Interviewer: The target is a DUF3010 domain-containing protein from Flavobacterium, possibly one domain of it: MKVCAIEIKSNKIIFVVLEKDSDNQITESTGKVKTIVLDDDHNHSQVIDCIETIHSHFNSLEIDKIVILSRSSKGQFSSSGISFKLEGFIQAYKNKPVEFVSPKTLSAFYKKNTLGIAAQFSYQSEASKLAYYILNS

The starting nanobody is: EVQLVESGGGLVQPGGSLTLSCAASGSTFSPIYMAWYRQAPGKKRELVAGITRKGKTLYMDSVKGRFTISRDNAKNSVYLQMNSLRAEDTAVYYCAALYLPSEYLRNYWGQGTLVTVSS

This is the structural model for those sequences.
């Protein structure tokens, strides 16, 4: 099973791709593309290009599903409006399942488990945890 | 700098065939993914078929079994063989190419080629 896990931070989509083989070995397969950024969400051509770039990138990956770390729309730690636009662009992808996992679900898993793979960069930490959770749940 | 030039569009009767071609130039990098999109009058642009550098293909459901995407990596070219054409296939067809020259994706579009399927 090959999964693309996503954390959205502000105007940035952060990717991690993990694969679990028939021997239950988990390998990192993200490649060179680790983020996609939308600079101006009020610019129509940038928005269209961003959507098409995201979907073309997913098409270029040989993945079975996409999973997004869900976001808070309320309270002191609520996400920005651009983050929810990016979430919507990903949800519009038609060729593979797009699913959500809450931070609480992820936290509960890691109370009893350890992350068995190292993220290549610190900004990928949450997406790495998400991908690993999906492959081991 | 990157330019995509489509060709092969035209007028064809229902049940007919056409081959679309697209050549990418203006970069030392090969595209990681190439695709054909189409846009009919008054409709949104939609993905028709895509192909990875490794040759993995995908198709929209309505064209499966009728259209074949192929790619020549040496020429940075992509082709769409369209068979058993129907009136609903009438659209402007656009070539798209996804590049990764460093760590940032770049998506480029051609100008389009018109395909008309008329009874």
């Amino acid at each position: 099973m090959k999964v693309c896990a996503i954390e959205i931070k502000s105007n940035k989509i952060i990717f991690v791709v993990l694969e679990k083989d028939s021997d239950n070995q988990i390998t990192e397969s993200t490649g060179k593309v680790k983020t996609i950024v939308l600079d101006d969400d009020h610019n129509h051509s940038q928005v269209i290009d961003c959507i098409e770039t995201i979907h073309s990138h997913f098409n270029s990956l040989e993945i079975d599903k996409i999973v997004i770390l869900s976001r808070s729309s309320k309270g002191q730690f609520s996400s920005s409006g651009i983050s929810f636009k990016l979430e919507g662009f990903i949800q519009a992808y038609k060729n593979k399942p797009v699913e959500f996992v809450s931070p609480k679900t992820l936290s509960a898993f890691y109370k009893k488990n350890t992350l068995g793979i190292a993220a290549q960069f610190s900004y990928q930490s949450e997406a790495s945890k998400l991908a690993y959770y999906i492959l081991n749940s | 700098e990157v330019q995509l030039v489509e060709s092969g569009g035209g007028l064809v009767q229902p049940g007919g065939s056409l081959t679309l071609s697209c050549a990418a130039s203006g970069s030392t990098f090969s595209p990681i993914y190439m695709a054909w999109y189409r846009q009919a009058p008054g409709k949104k642009r939609e993905l028709v078929a895509g192909i990875t550098r490794k040759g993995k293909t995908l198709y929209m459901d309505s064209v499966k079994g009728r259209f074949t995407i192929s790619r020549d990596n040496a020429k940075n070219s992509v082709y769409l063989q369209m068979n058993s054409l129907r009136a609903e296939d009438t659209a402007v067809y656009y070539c798209a190419a996804l590049y990764l020259p460093s760590e940032y994706l770049r998506n480029y579009w051609g100008q389009g080629t018109l395909v008309t399927v008329s009874s």

All structures and effects on binding here are computed, not measured.

The first round tries E to D at binder position 103, numbering sequentially along each chain. What happens?

Designer: E103, in CDR3, only grazes the target's K32 and V33. Predicted affinity is essentially unchanged, so the starting design remains the template, the best design so far. D103 still brushes K32, suggesting that side-chain length matters little at this edge.

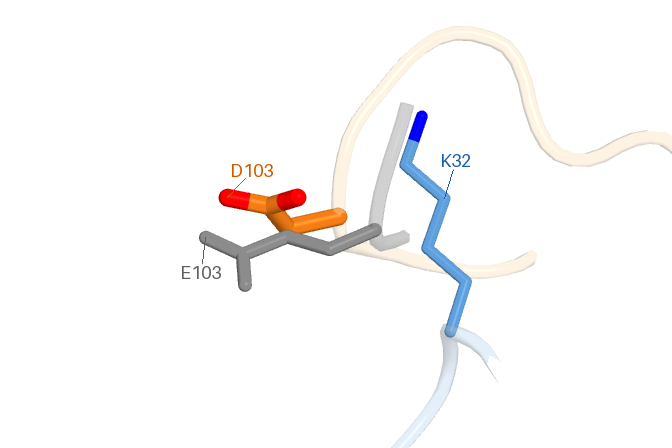
E to D at position 103 beside target K32, with the old side chain gray, the new one orange and target residues blue. Each close-up shows one of several predicted models, with close polar atoms joined by dashes; only those that persist from model to model count as bonds in the text.

Interviewer: What about Y to H at position 33 together with L to V at position 100?

Designer: Y33, in CDR1, lies against target S56, N59 and S60 and hydrogen-bonds to N59. L100, in CDR3, rests on target K32 and V33. The pair is predicted to weaken binding greatly, and no reliable binding arrangement emerges. Both side chains shrink and may lose contact, but this round cannot separate their effects.

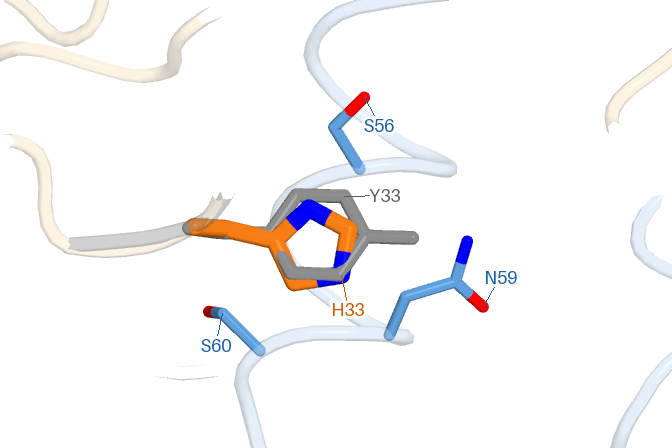
Y to H at position 33, laid onto the template's pose, with target S56, N59 and S60.

Interviewer: And L to V at position 105?

Designer: L105, in CDR3, nestles among target V33, I36, T53 and H57. Predicted affinity falls. The nanobody's placement becomes uncertain, perhaps because the shorter valine fills this partly hydrophobic patch less well in this template.

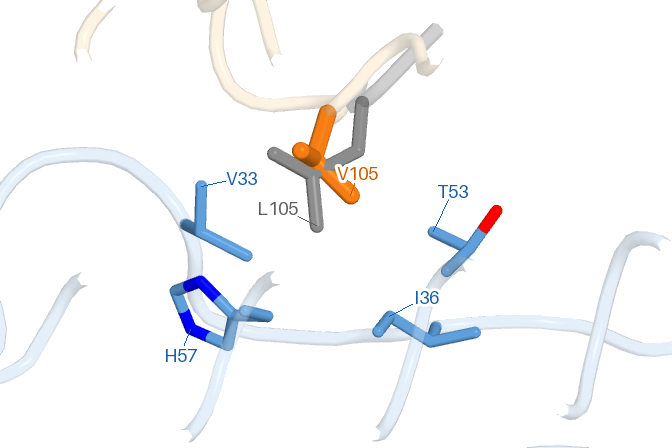
L to V at position 105, with target V33, I36, T53 and H57.

Interviewer: How does T to Y at position 52 fare?

Designer: T52, in CDR2, has only light contact with target N59 and S60. The predicted effect is strongly negative. There is no dependable complex to inspect, but an aromatic ring may need more room than this site offers.

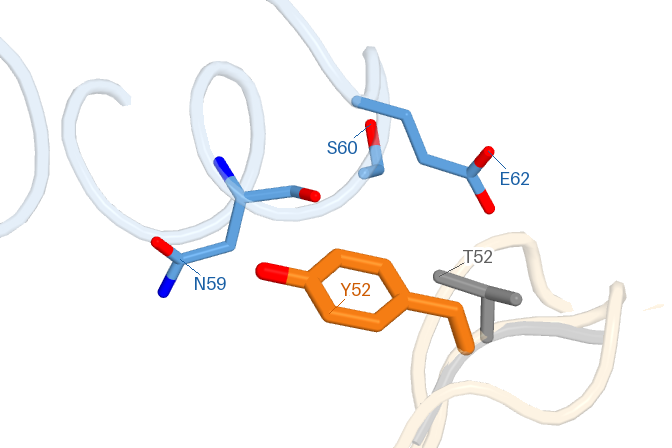
T to Y at position 52, with target N59, S60 and E62.

Interviewer: What does N to D at position 107 do?

Designer: N107, in CDR3, skims target D49, E52, T53 and S56. Predicted affinity falls sharply, and the docking is unresolved. Aspartate has nearly asparagine's shape, so the likely problem is its negative charge beside the acidic D49 and E52.

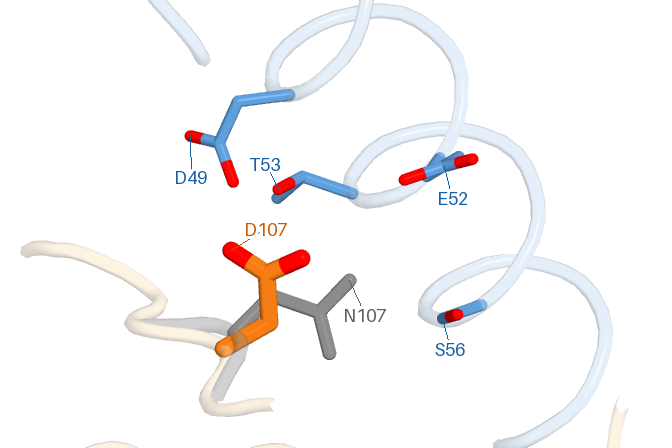
N to D at position 107, laid onto the template's pose, with target D49, E52, T53 and S56.

Interviewer: Take L to M at position 105 with N to Y at position 107.

Designer: L105 occupies the patch around target V33 and I36, while N107 lightly meets the target's helix. Together these replacements are predicted to weaken binding severely, leaving no trustworthy contacts. A flexible methionine and a bulky tyrosine might crowd the interface, though neither can be blamed individually.

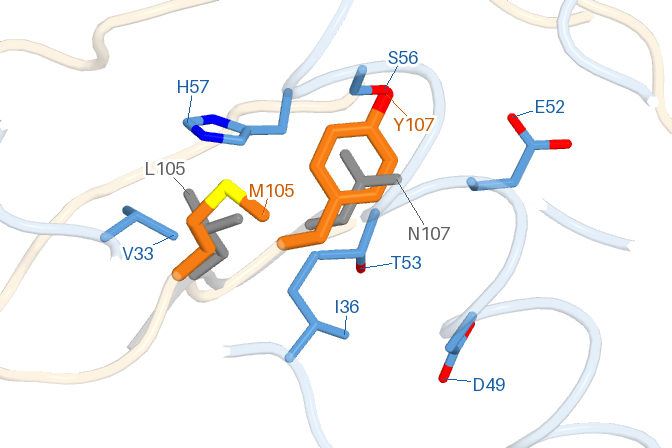
L to M at position 105 and N to Y at position 107, with target V33, I36, D49, E52, T53, S56 and H57.

Interviewer: What follows from L to V at position 58?

Designer: L58, in CDR2, leans on target N59. The predicted effect is large and negative, with no settled orientation for the nanobody. Valine may be too short to reach N59 as leucine does.

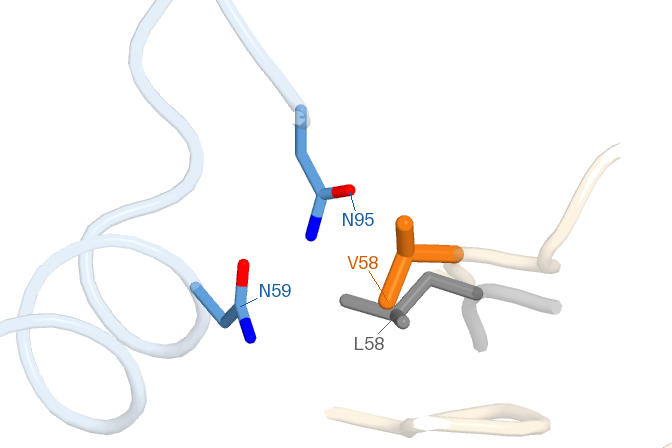
L to V at position 58, with target N59 and N95.

Interviewer: And L to I at position 100?

Designer: L100 sits against K32 and V33 in a target loop. Predicted affinity rises sharply, and this variant becomes the template. I100 touches the same residues, so the contacts alone do not explain the gain. Isoleucine branches closer to the backbone, which might improve the fit or steady CDR3.

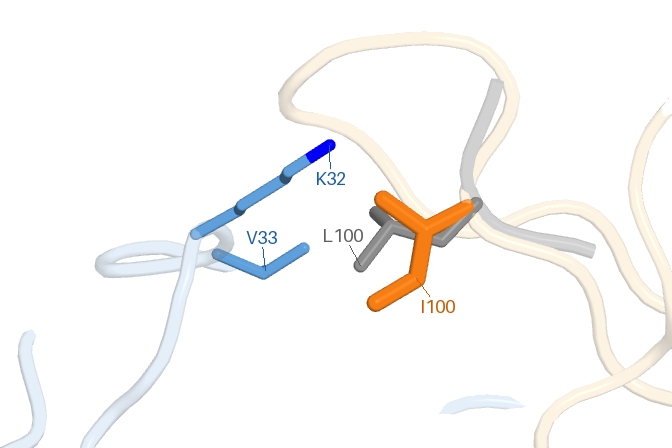
L to I at position 100, with target K32 and V33.

Interviewer: What about Y to H at position 33 on its own?

Designer: Y33 covers target S56, N59 and S60, with its hydrogen bond to N59. This replacement alone is predicted to weaken binding greatly, and the complex is poorly defined. Histidine's smaller, more polar ring probably cannot reproduce tyrosine's surface and reach.

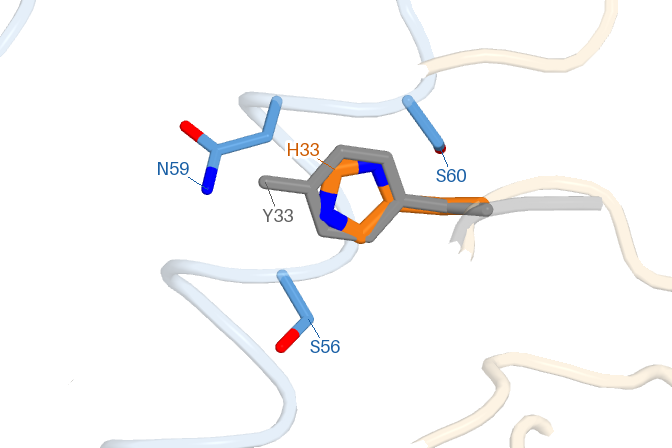
Y to H at position 33, with target S56, N59 and S60.

Interviewer: How about I to Q at position 32?

Designer: I32, in CDR1, presses against target S60. Predicted affinity falls. Q32 hardly reaches S60, although binder N107 gains hydrogen bonds to target S56 and the backbone of target E52. Those bonds apparently do not make up for losing isoleucine's close nonpolar contact.

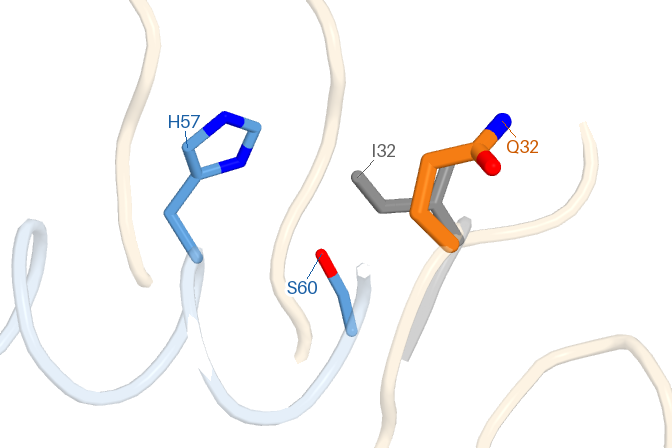
I to Q at position 32, with target H57 and S60.

Interviewer: What comes of E to F at position 103?

Designer: E103 has just glancing contact with target K32 and V33. The predicted effect is neutral, and the template keeps glutamate. F103 does settle against K32, but contact with a flexible lysine at the rim may be worth little.

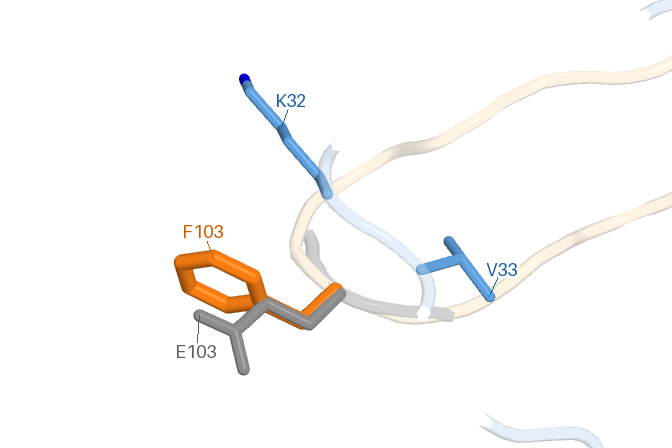
E to F at position 103, with target K32 and V33.

Interviewer: And L to Y at position 105?

Designer: L105 is tucked among target V33, I36, T53 and H57. Predicted affinity falls steeply, and no convincing pose remains. Tyrosine's rigid ring and polar tip are probably too much for that space.

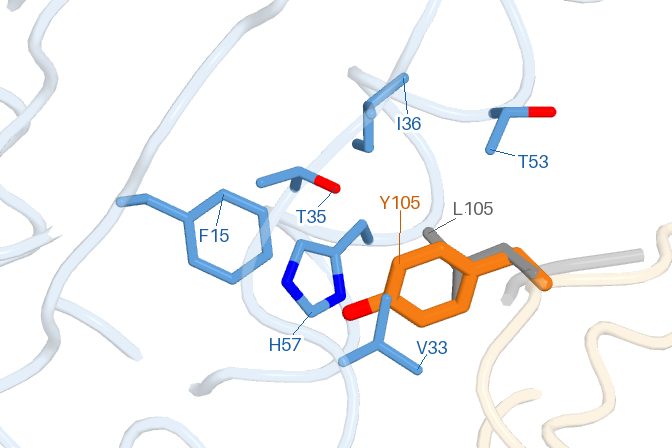
L to Y at position 105, with target F15, V33, T35, I36, T53 and H57.

Interviewer: What happens with Y to F at position 33?

Designer: Y33 both hydrogen-bonds to target N59 and lies across S56, N59 and S60. Removing its hydroxyl is predicted to weaken binding. F33 stays against N59 and S60 but loses the hydrogen bond and the S56 contact. The penalty is milder than histidine's, suggesting that the ring and hydroxyl both contribute.

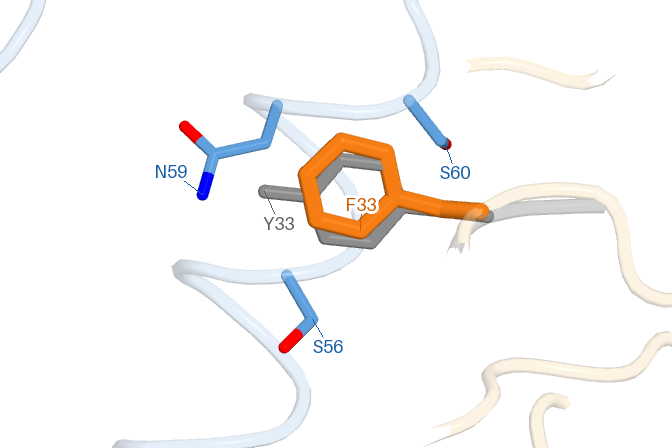
Y to F at position 33, with target S56, N59 and S60.

Interviewer: How does P to R at position 101 turn out?

Designer: P101, in CDR3, has no consistent contact with the target. The predicted effect is positive, so R101 joins I100 in the template. Arginine makes no lasting contact either, leaving the gain unexplained by the interface. Removing proline's backbone constraint may let the loop sit more comfortably.

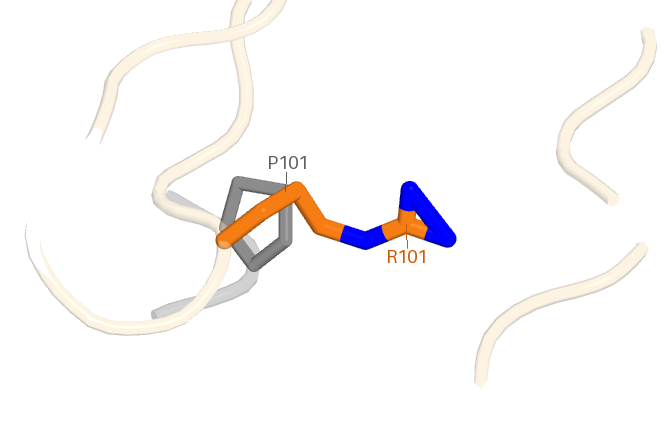
P to R at position 101, with no target residue near enough to draw.

Interviewer: What about Y to N at position 33?

Designer: Y33 spans S56, N59 and S60 on the target's helix and bonds to N59. The predicted effect is strongly negative, and the nanobody cannot be placed reliably. Asparagine can form hydrogen bonds, but presumably lacks the length and broad surface needed here.

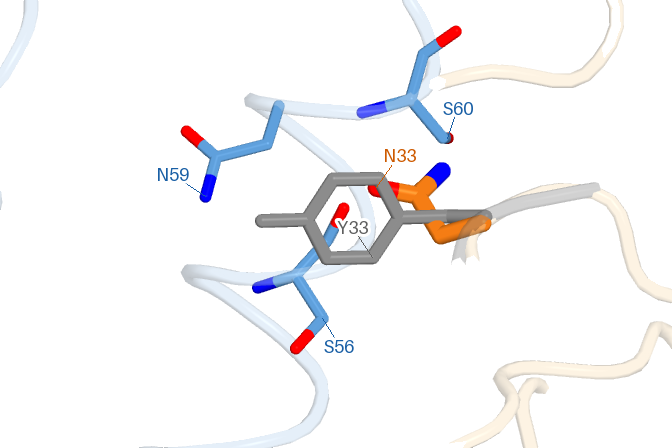
Y to N at position 33, laid onto the template's pose, with target S56, N59 and S60.

Interviewer: And L to V at position 105 with N to Q at position 107?

Designer: L105 contacts target V33, I36, T53 and H57, while N107 only brushes target E52, T53 and S56. The pair is predicted to strengthen binding, and both enter the template. V105 keeps leucine's partners, and Q107 hydrogen-bonds to S56. Binder K56 also ends up near the like-charged target K96.

Glutamine's extra reach may secure that bond, with valine perhaps making room. Valine alone lowers predicted affinity in the starting design, but positions 100 and 101 now differ too, so neither replacement can take sole credit.

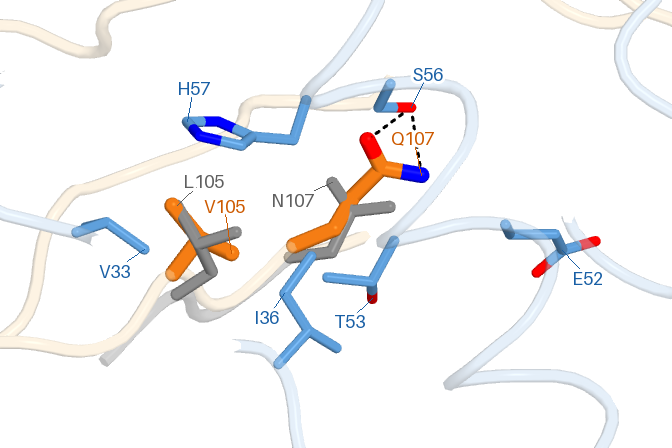
L to V at position 105 and N to Q at position 107, with target V33, I36, E52, T53, S56 and H57.

Interviewer: Which design is best overall?

Designer: The one carrying I100, R101, V105 and Q107, with predicted affinity far above the start and a confidently modelled interface: EVQLVESGGGLVQPGGSLTLSCAASGSTFSPIYMAWYRQAPGKKRELVAGITRKGKTLYMDSVKGRFTISRDNAKNSVYLQMNSLRAEDTAVYYCAALYIRSEYVRQYWGQGTLVTVSS

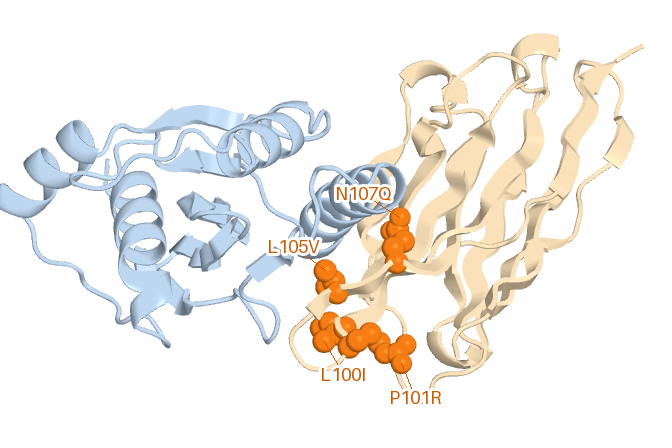
The whole final complex, with the target pale blue, the binder pale orange and side chains that differ from the start as orange spheres.

Interviewer: What does this target want from a binder?

Designer: Along the target's helix, the predictions favor close packing combined with hydrogen bonds. That means tyrosine at binder position 33 for target N59, with nonpolar I32 against target S60 and L58 against N59. On the neighbouring patch around target V33, they favor branched aliphatic side chains: isoleucine at 100, and leucine at 105 or valine alongside a neutral Q107 that reaches target S56. Arginine is preferred over proline at 101, while 103 tolerates both replacements tried.

Other binder residues support the final model, though their contributions are not isolated. Y37 hydrogen-bonds to target S56, and L98 lies against target S56 and H57. R45 forms a salt bridge with target E52, where W109 also rests. T52 hydrogen-bonds to target E62, which binder K54 and K56 also touch.

The predictions argue against tyrosine's bulk at binder positions 52 and 105, a negative charge at 107, glutamine at 32, and smaller side chains at 33 or 58.